# Designing an antibody against an ArsR family regulator

The target is an ArsR family transcriptional regulator from Methylobacteriaceae.

Target sequence (residues written without a prefix): MNDDAALSMLVALAQETRLAVLLTLLRHLPDGVSAGRLAEAVGCAPSTLSFHVQHLAGAGLVRSHRQAQSVVYFAVPDTVGGLTTFLTRECCQGRPESCGLPPVGRMTQGQGCS

Starting Fv (heavy chain H: and light chain L:, each numbered sequentially): VH: EVQLQQSGPELVKPGASVKMSCKASGYFSEHSPMHWVKQKPGQGLEWIGYILAAIDKTKYNEKFKGKATLTSDKSSSTAYMELSSLTSEDSAVYYCARNNVFDYWGQGTLVTVSA VL: DIVMTQSPATLSVTPGDRVSLSCRASQSIYDDLHWYRQKSHESPRLLIKYASKLFSGIPSRFSGSGSGSDFTLSINSVEPEDVGVYYCQNNDKSPYTFGSGTKLEIK

Predicted starting complex, target first:
């Protein structure tokens, strides 16, 4: 993941509702969350949710799946993992513990919802 | 479904400018970057630059600075590229491609620069 | 600029063959390497992202491997529909340069 990709994702996440949406979806992986339940969880109207999810999807952070009359949303684990790796891979000249990260040989938090 | 619809072919004279469009169908997101790629006939692919509409950010391959100008119109879900001071070296197919991994491509716009 | 060197330039094969296409970057690009196929008169299509991740809808006969500066695209059993030009792309640092391509032909 390059600087330009990371920037587009960070810009998409720089909004309270979108951050809450992504965090909610991450907690449910590998399952998705229906649009109605997600709107309730983050405390917004369905049209407001749809607007914010569209922006997250545009940055590749969220995907959707239509089930009959409803839409189910998922966080995209590879994209979130990629952003985490980007933020940490050059940390402190390859010394992650100097940046408050686990020692080499441990996974960072947010890696690998498979 | 995601589709990128590019404007039709252009036949232009040396020294002129051309402005082409790339419209996303079915959605618009200012957080999805739009990249542009050049392909001369029978040749490989060359990255021109991108636009991220959310913050009006552009980045160009140095080779195309002063040649290409990238803009967007959020209300119409359309990205634009203008090529200026055209020469025969600008004759190519120009693609738009969505996202940072170029997962979807437009059909291309053929530009032919002819005296 | 990061130079992407692809080999061979042309590869002629029989359906069912296993093939490997090579891509080398002039410096480390981590796993920020994508593979595309362009069929005649078509737009490029993403096959493999981040060196080894198969894109949605791409047949499982395609796979990618490598990291750093040396990368390989493999097709474990070539089909006639696989004819086209294969490009690797540096996606680590702009300009996001492409290799010159490998043309795959069926004999």
């Amino acid at each position: 993941m390059n600087d330009d990709a990371a920037l587009s994702m960070l810009v998409a996440l720089a909004q309270e509702t979108r951050l809450a949406v992504l965090l909610t979806l991450l907690r449910h992986l590998p399952d998705g969350v229906s649009a109605g339940r997600l709107a309730e969880a983050v405390g917004c109207a369905p049209s407001t949710l749809s607007f914010h999810v569209q922006h997250l999807a545009g940055a590749g952070l969220v995907r959707s799946h239509r089930q009959a009359q409803s839409v189910v949303y998922f966080a995209v684990p590879d994209t979130v993992g990629g952003l985490t790796t980007f933020l940490t891979r050059e940390c402190c000249q390859g010394r992650p513990e100097s940046c408050g990260l686990p020692p080499v040989g441990r996974m960072t938090q947010g890696q690998g919802c498979s | 479904e995601v589709q990128l619809q590019q404007s039709g072919p252009e036949l232009v004279k040396p020294g002129a400018s051309v402005k082409m469009s790339c419209k996303a169908s079915g959605y618009f997101s200012e957080h999805s970057p739009m990249h542009w790629v050049k392909q001369k006939p029978g040749q490989g692919l060359e990255w021109i630059g991108y636009i991220l509409a959310a913050i009006d950010k552009t980045k160009y391959n140095e080779k195309f600075k002063g040649k290409a100008t990238l803009t967007s119109d959020k209300s119409s879900s359309t990205a634009y590229m203008e090529l200026s001071s055209l020469t025969s070296e600008d004759s190519a197919v120009y693609y738009c491609a969505r996202n940072n991994v170029f997962d979807y491509w437009g059909q291309g716009t053929l530009v032919t620069v002819s005296a | 600029d990061i130079v992407m060197t692809q080999s061979p330039a042309t590869l002629s094969v029989t359906p069912g063959d296993r093939v490997s296409l090579s891509c080398r970057a002039s410096q480390s690009i981590y796993d920020d390497l994508h593979w595309y196929r362009q069929k005649s008169h078509e737009s490029p299509r993403l096959l493999i992202k981040y060196a080894s991740k198969l894109f949605s809808g791409i047949p499982s006969r395609f796979s990618g491997s490598g990291s750093g500066s040396d990368f390989t695209l493999s097709i474990n059993s070539v089909e006639p529909e696989d004819v086209g030009v294969y490009y690797c792309q540096n996606n680590d640092k702009s300009p996001y340069t492409f290799g010159s391509g490998t043309k795959l032909e069926i004999k």

Every structure and binding outcome here is a computed prediction, not a measurement.

## Around the target's N-terminus and R89

Problem: Is the target predicted to be bound less tightly after H:E30A/N100K?

Solution: Yes, far less tightly, and the parent sequence stays. H:E30 rests against H55, while H:N100 in CDR-H3 touches A5 and hydrogen-bonds to S8. Alanine shortens one side chain and lysine adds length and charge to the other. The variant cannot be placed reliably, so its contacts are unknown and neither substitution can be singled out.

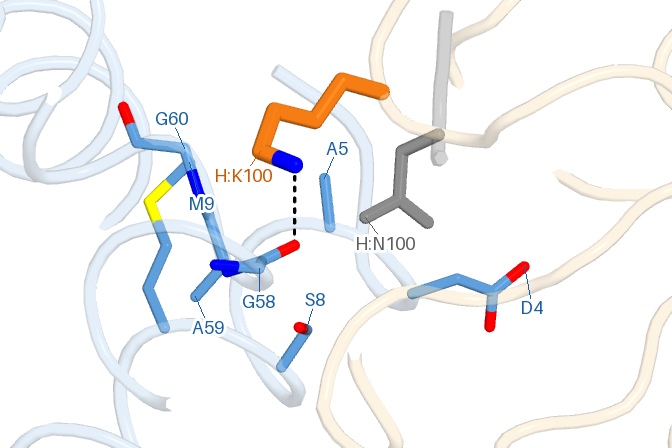
H:N100K near D4, A5 and S8, with the old side chain gray, the new one orange and target residues blue. Dashes in these pictures mark polar contacts in a single prediction; the text goes by what most predictions agree on, which may be fewer bonds.

Problem: H:L52I with L:D32Y gives a better predicted binder than the parent sequence. Agree or disagree?

Solution: Disagree; it is predicted to bind far worse and is dropped. H:L52 lies against S8. L:D32 in CDR-L1 touches M1, hydrogen-bonds to its backbone and forms a salt bridge with R89. Tyrosine cannot supply that charge, and isoleucine branches closer to the backbone than leucine. Either could matter, but the model finds no dependable arrangement to inspect.

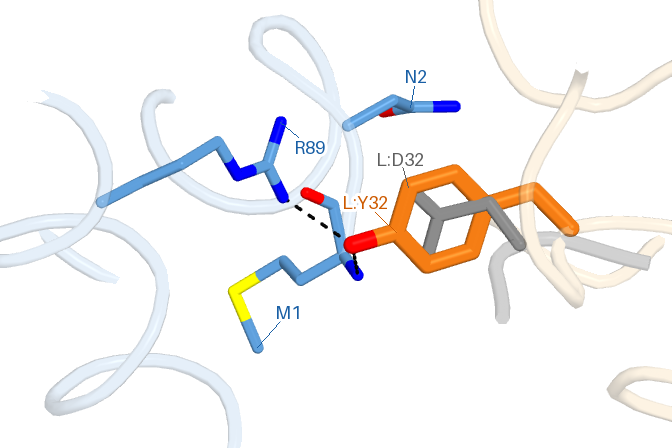
L:D32Y with M1, N2 and R89.

Problem: True or false: the L:Y30R variant is predicted to bind less tightly than the parent sequence.

Solution: False; it is predicted to bind more tightly and becomes the parent sequence. The CDR-L1 tyrosine leans on R89 and hydrogen-bonds to E90. Arginine gives up that bond and brings a positive charge close to R89, which would ordinarily repel it. These contacts do not explain the gain.

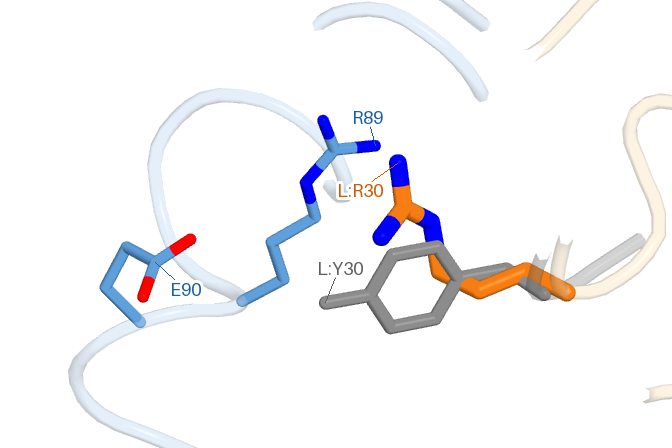
L:Y30R beside R89 and E90.

Problem: Which is predicted to bind more tightly, the L:N91H/D92L variant or the parent sequence?

Solution: The parent sequence, which is kept. In CDR-L3, histidine preserves both the backbone and side-chain hydrogen bonds of L:N91 to N2. Position L:92 only grazes N2, as aspartate or leucine. The larger ring or the lost charge may be costly, but the contacts show no cause.

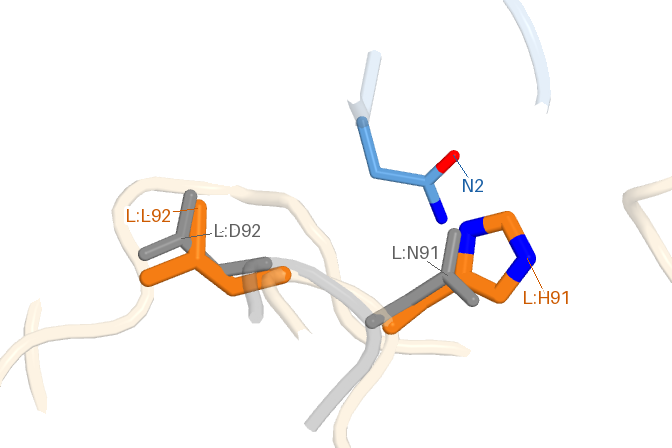
L:N91H/D92L next to N2.

## The D4 and S8 face and its surroundings

Problem: Is binding predicted to improve with H:P33L/V101E?

Solution: Yes, and both substitutions enter the parent sequence. H:P33 in CDR-H1 only brushes S8, whereas leucine fits against both D4 and S8, although H:S32 loses its packing with G58. H:101 makes no lasting target contact as valine or glutamate. Fuller coverage of the helix by leucine is a plausible reason, but the two changes are not tested separately.

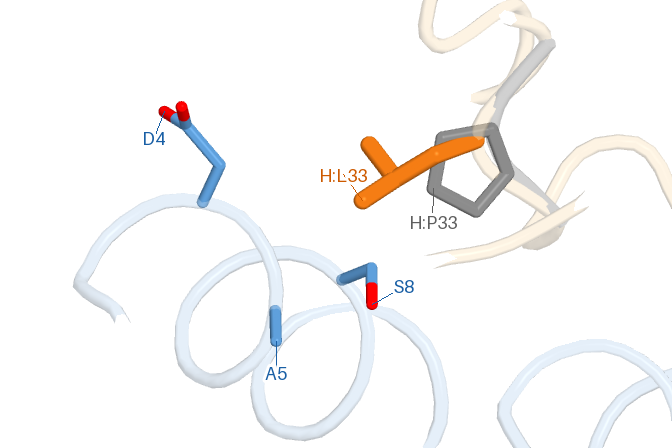
H:P33L against D4, A5 and S8.

Problem: Is the target expected to be bound less tightly after L:D92Y?

Solution: No, about equally tightly, and the substitution is not kept. Tyrosine, like aspartate, merely skims N2, while L:K53 gains contact with D78. This edge position seems to need no negative charge here. That casts some suspicion on L:N91H in the earlier pair, though leucine need not behave like tyrosine.

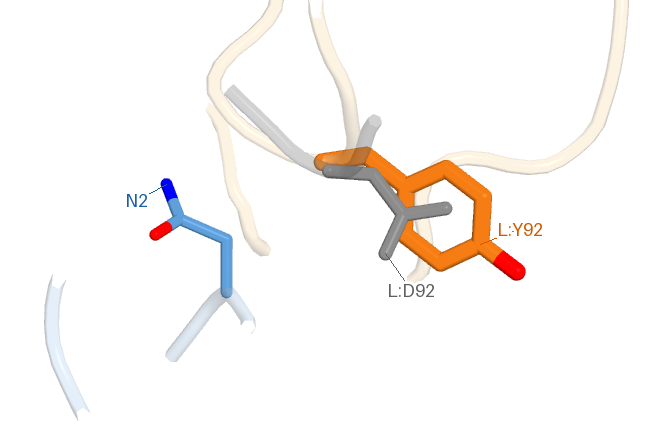
L:D92Y near N2.

Problem: The H:Y50L/K59L variant is a better predicted binder than the parent sequence. Agree or disagree?

Solution: Disagree; predicted binding is worse, so the parent sequence stands. Both CDR-H2 residues press against D4, H:Y50 with a hydrogen bond and H:K59 with a salt bridge. Leucine makes neither bond: H:L50 still touches D4, and H:L59 hardly reaches it. H:K57 picks up a salt bridge to D4, apparently too little to compensate. The carboxylate probably prefers its original polar partners.

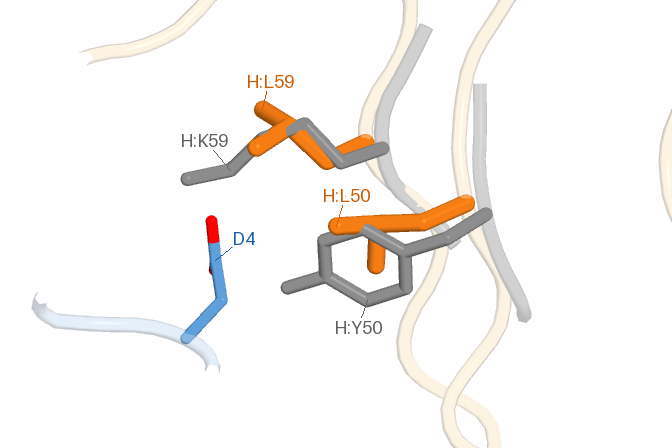
H:Y50L/K59L around D4.

Problem: True or false: H:L33W with L:D32I is predicted to bind less tightly than the parent sequence.

Solution: True, far less tightly, and both are discarded. Tryptophan keeps the D4 and S8 contacts, reaches L7 and hydrogen-bonds to the D4 backbone. H:H31 gains a backbone bond to S8 and H:S32 meets G58, but H:L52, H:I55 and H:K59 lose their packing with S8, L7 and D4, respectively. Isoleucine at L:32 touches M1 but cannot bond to its backbone. Crowding by the large ring, that missing bond, or both may be responsible.

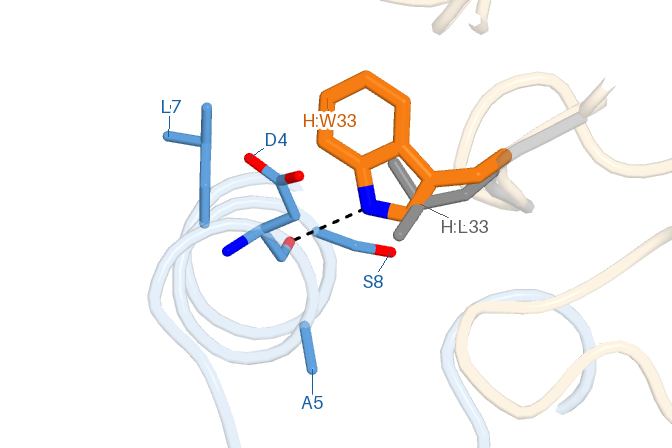
H:L33W with D4, A5, L7 and S8.

## The flanks near D78 and H55

Problem: Which is expected to bind more tightly, the L:R30D/Y50R variant or the parent sequence?

Solution: The parent sequence, so it is retained. Aspartate at L:30 removes the like-charge pairing with R89 but finds no stable partner. In CDR-L2, L:50 trades a faint touch on M1 for a faint touch on D78. Both new charges look complementary to the target on paper, yet neither forms a salt bridge.

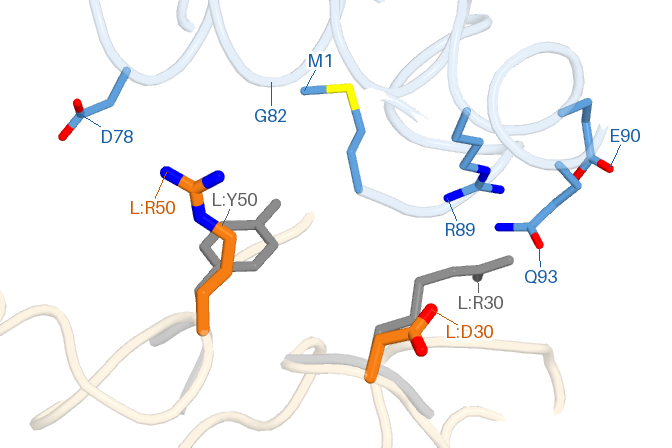
L:R30D/Y50R with M1, D78, R89 and E90.

Problem: Does the model predict better binding with H:F28S/H31Y?

Solution: Yes, and this variant becomes the parent sequence. In CDR-H1, H:F28 scarcely meets Q54, whereas serine sits against it and hydrogen-bonds to H55. Tyrosine at H:31 keeps histidine's contacts with V11, A12 and H55, loses its bond to H55, and extends to touch and hydrogen-bond with R18. These gains seem to outweigh the loss of contacts between H:Y27 and Q54, H:S32 and the G58 backbone, and H:I55 and L7. The credit belongs to the pair.

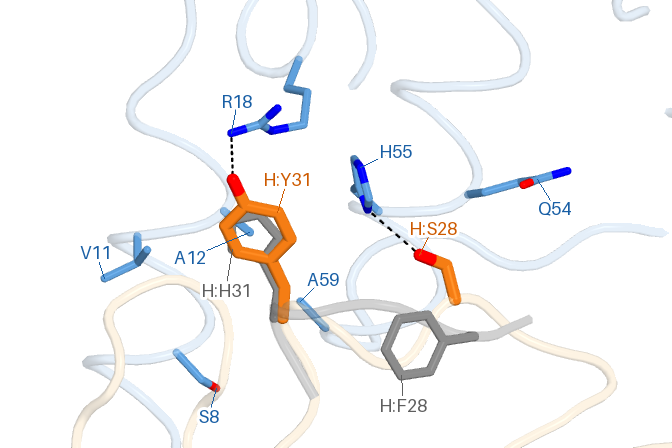
H:F28S/H31Y among V11, A12, R18, Q54 and H55.

## Along the target's first helix and G58

Problem: Is the target predicted to be bound less tightly after H:L33K?

Solution: Yes, far less tightly, so leucine stays. Lysine still touches D4 and adds hydrogen bonds to the D4 backbone and S8, but forms no salt bridge. Leucine's packing against S8 disappears, as does that of H:Y31 against R18. Confining a charge where a nonpolar side chain fits probably costs more than the new bonds return.

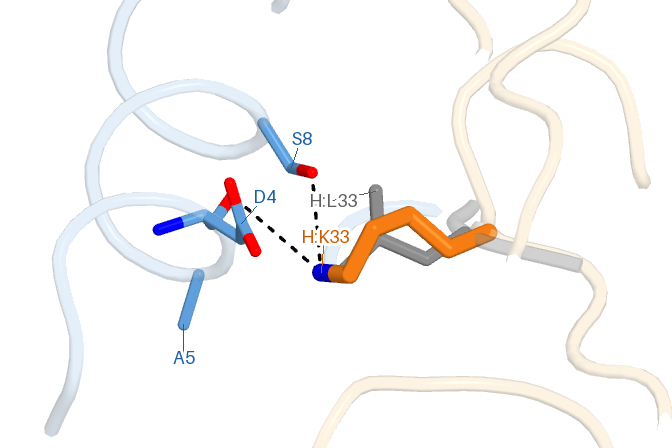
H:L33K beside D4, A5 and S8.

Problem: The H:S32L variant is a better predicted binder than the parent sequence. Agree or disagree?

Solution: Disagree; it is predicted to bind far worse and is set aside. Serine only grazes G58, while leucine lies against it, and H:I55 regains L7. However, H:S28 loses its hydrogen bond to H55 and L:K53 its salt bridge with D78. Losses in both chains suggest that the extra bulk shifts how the antibody sits.

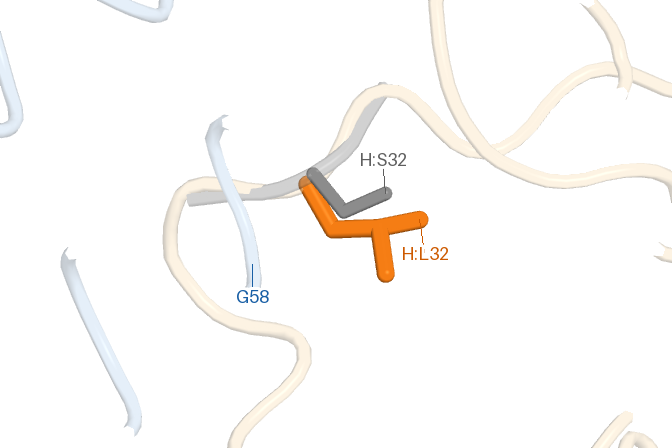
H:S32L facing G58.

Problem: True or false: the H:N100E variant is expected to bind less tightly than the parent sequence.

Solution: True, and asparagine is retained. In the parent sequence it hydrogen-bonds to N2 and touches A5. Glutamate contacts M1, N2 and A5 and bonds to the N2 backbone, but L:D32 loses its packing with M1. A longer, charged side chain may disturb the way the two chains hold the N-terminus.

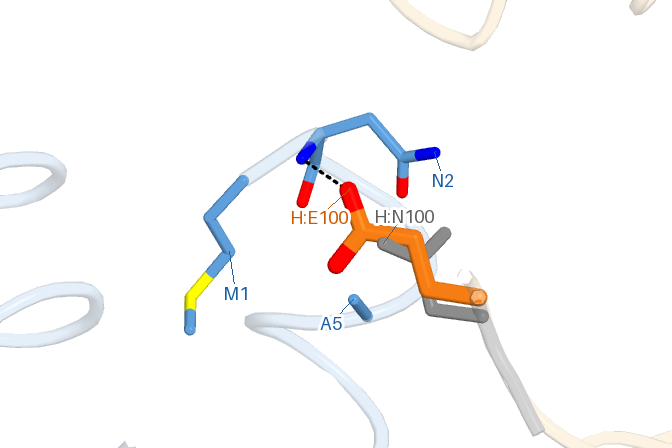
H:N100E with M1, N2 and A5.

Problem: Which is predicted to bind more tightly, the L:Y96P variant or the parent sequence?

Solution: The parent sequence, which remains in place. L:Y96 in CDR-L3 rests against N2 and hydrogen-bonds to both N2 and D4. Proline has neither the reach nor the hydroxyl and makes no consistent target contact, which probably accounts for the loss.

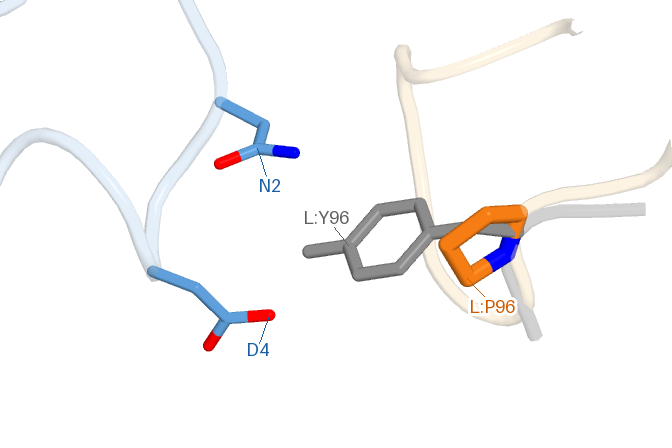
L:Y96P near N2 and D4.

Problem: Is binding predicted to improve when H:Y31S is combined with L:D32Q?

Solution: No, it is predicted to worsen, and neither is kept. Serine hydrogen-bonds to H55 but gives up the ring's contacts with V11, A12, R18 and H55 and the bond to R18. H:S28 loses its H55 bond, while H:S32 gains contact and a hydrogen bond with G58. Glutamine preserves the interactions of L:D32 with M1, so the missing ring is the likelier cause, though the lost charge may contribute.

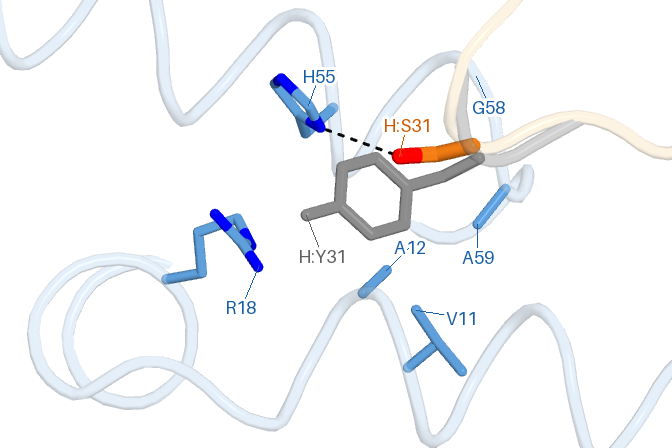
H:Y31S with V11, A12, R18 and H55.

Problem: Is the target expected to be bound less tightly after H:Y27H/S32D?

Solution: Yes, less tightly, so the parent sequence is unchanged. H:27 has no steady partner with either side chain, and H:32 still only brushes G58. Their neighbours change more: H:S28 loses its hold on Q54 and H55, and H:Y31 its bond to R18. New bonds from H:S29 to the G58 backbone and from the H:Y31 backbone to S8 apparently fall short. The pair may act by rearranging CDR-H1.

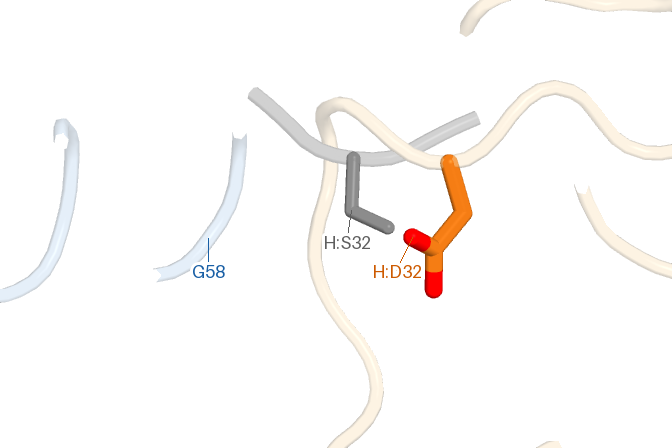
H:S32D next to G58.

## The assembled interface

The best design carries H:F28S/H31Y/P33L/V101E and L:Y30R. Its interface is modelled with confidence, and it is predicted to bind far better than the starting antibody.

Final sequence: VH: EVQLQQSGPELVKPGASVKMSCKASGYSSEYSLMHWVKQKPGQGLEWIGYILAAIDKTKYNEKFKGKATLTSDKSSSTAYMELSSLTSEDSAVYYCARNNEFDYWGQGTLVTVSA VL: DIVMTQSPATLSVTPGDRVSLSCRASQSIRDDLHWYRQKSHESPRLLIKYASKLFSGIPSRFSGSGSGSDFTLSINSVEPEDVGVYYCQNNDKSPYTFGSGTKLEIK

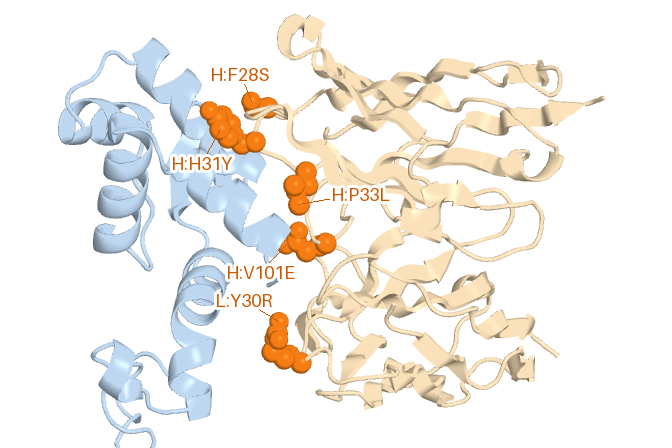
The final complex, with the target pale blue, the antibody pale orange and side chains that differ from the start as orange spheres.

## What this target wants from a binder

The predictions favor polar partners for the target's N-terminus: L:D32 for the M1 backbone, L:N91 and a neutral H:N100 for N2, and L:Y96 bridging N2 and D4. D4 also suits a hydrogen-bond donor at H:Y50 and a positive charge at H:K59.

Along the first helix, they favor a medium nonpolar side chain such as leucine at H:33 and a tyrosine at H:31 spanning V11, A12, R18 and H55. Small serines suit H:28, beside Q54 and H55, and H:32, opposite G58. On the other flank, L:K53 pairs with D78, and arginine is preferred to tyrosine at L:30 despite the nearby R89.

The predictions argue against lysine at H:33, leucine at H:32, glutamate at H:100 and proline at L:96. Tryptophan at H:33 and nonpolar replacements around D4 or at L:32 also look unfavorable, though they are tested only in pairs. Extra contacts at one position are a poor guide when established contacts elsewhere are lost.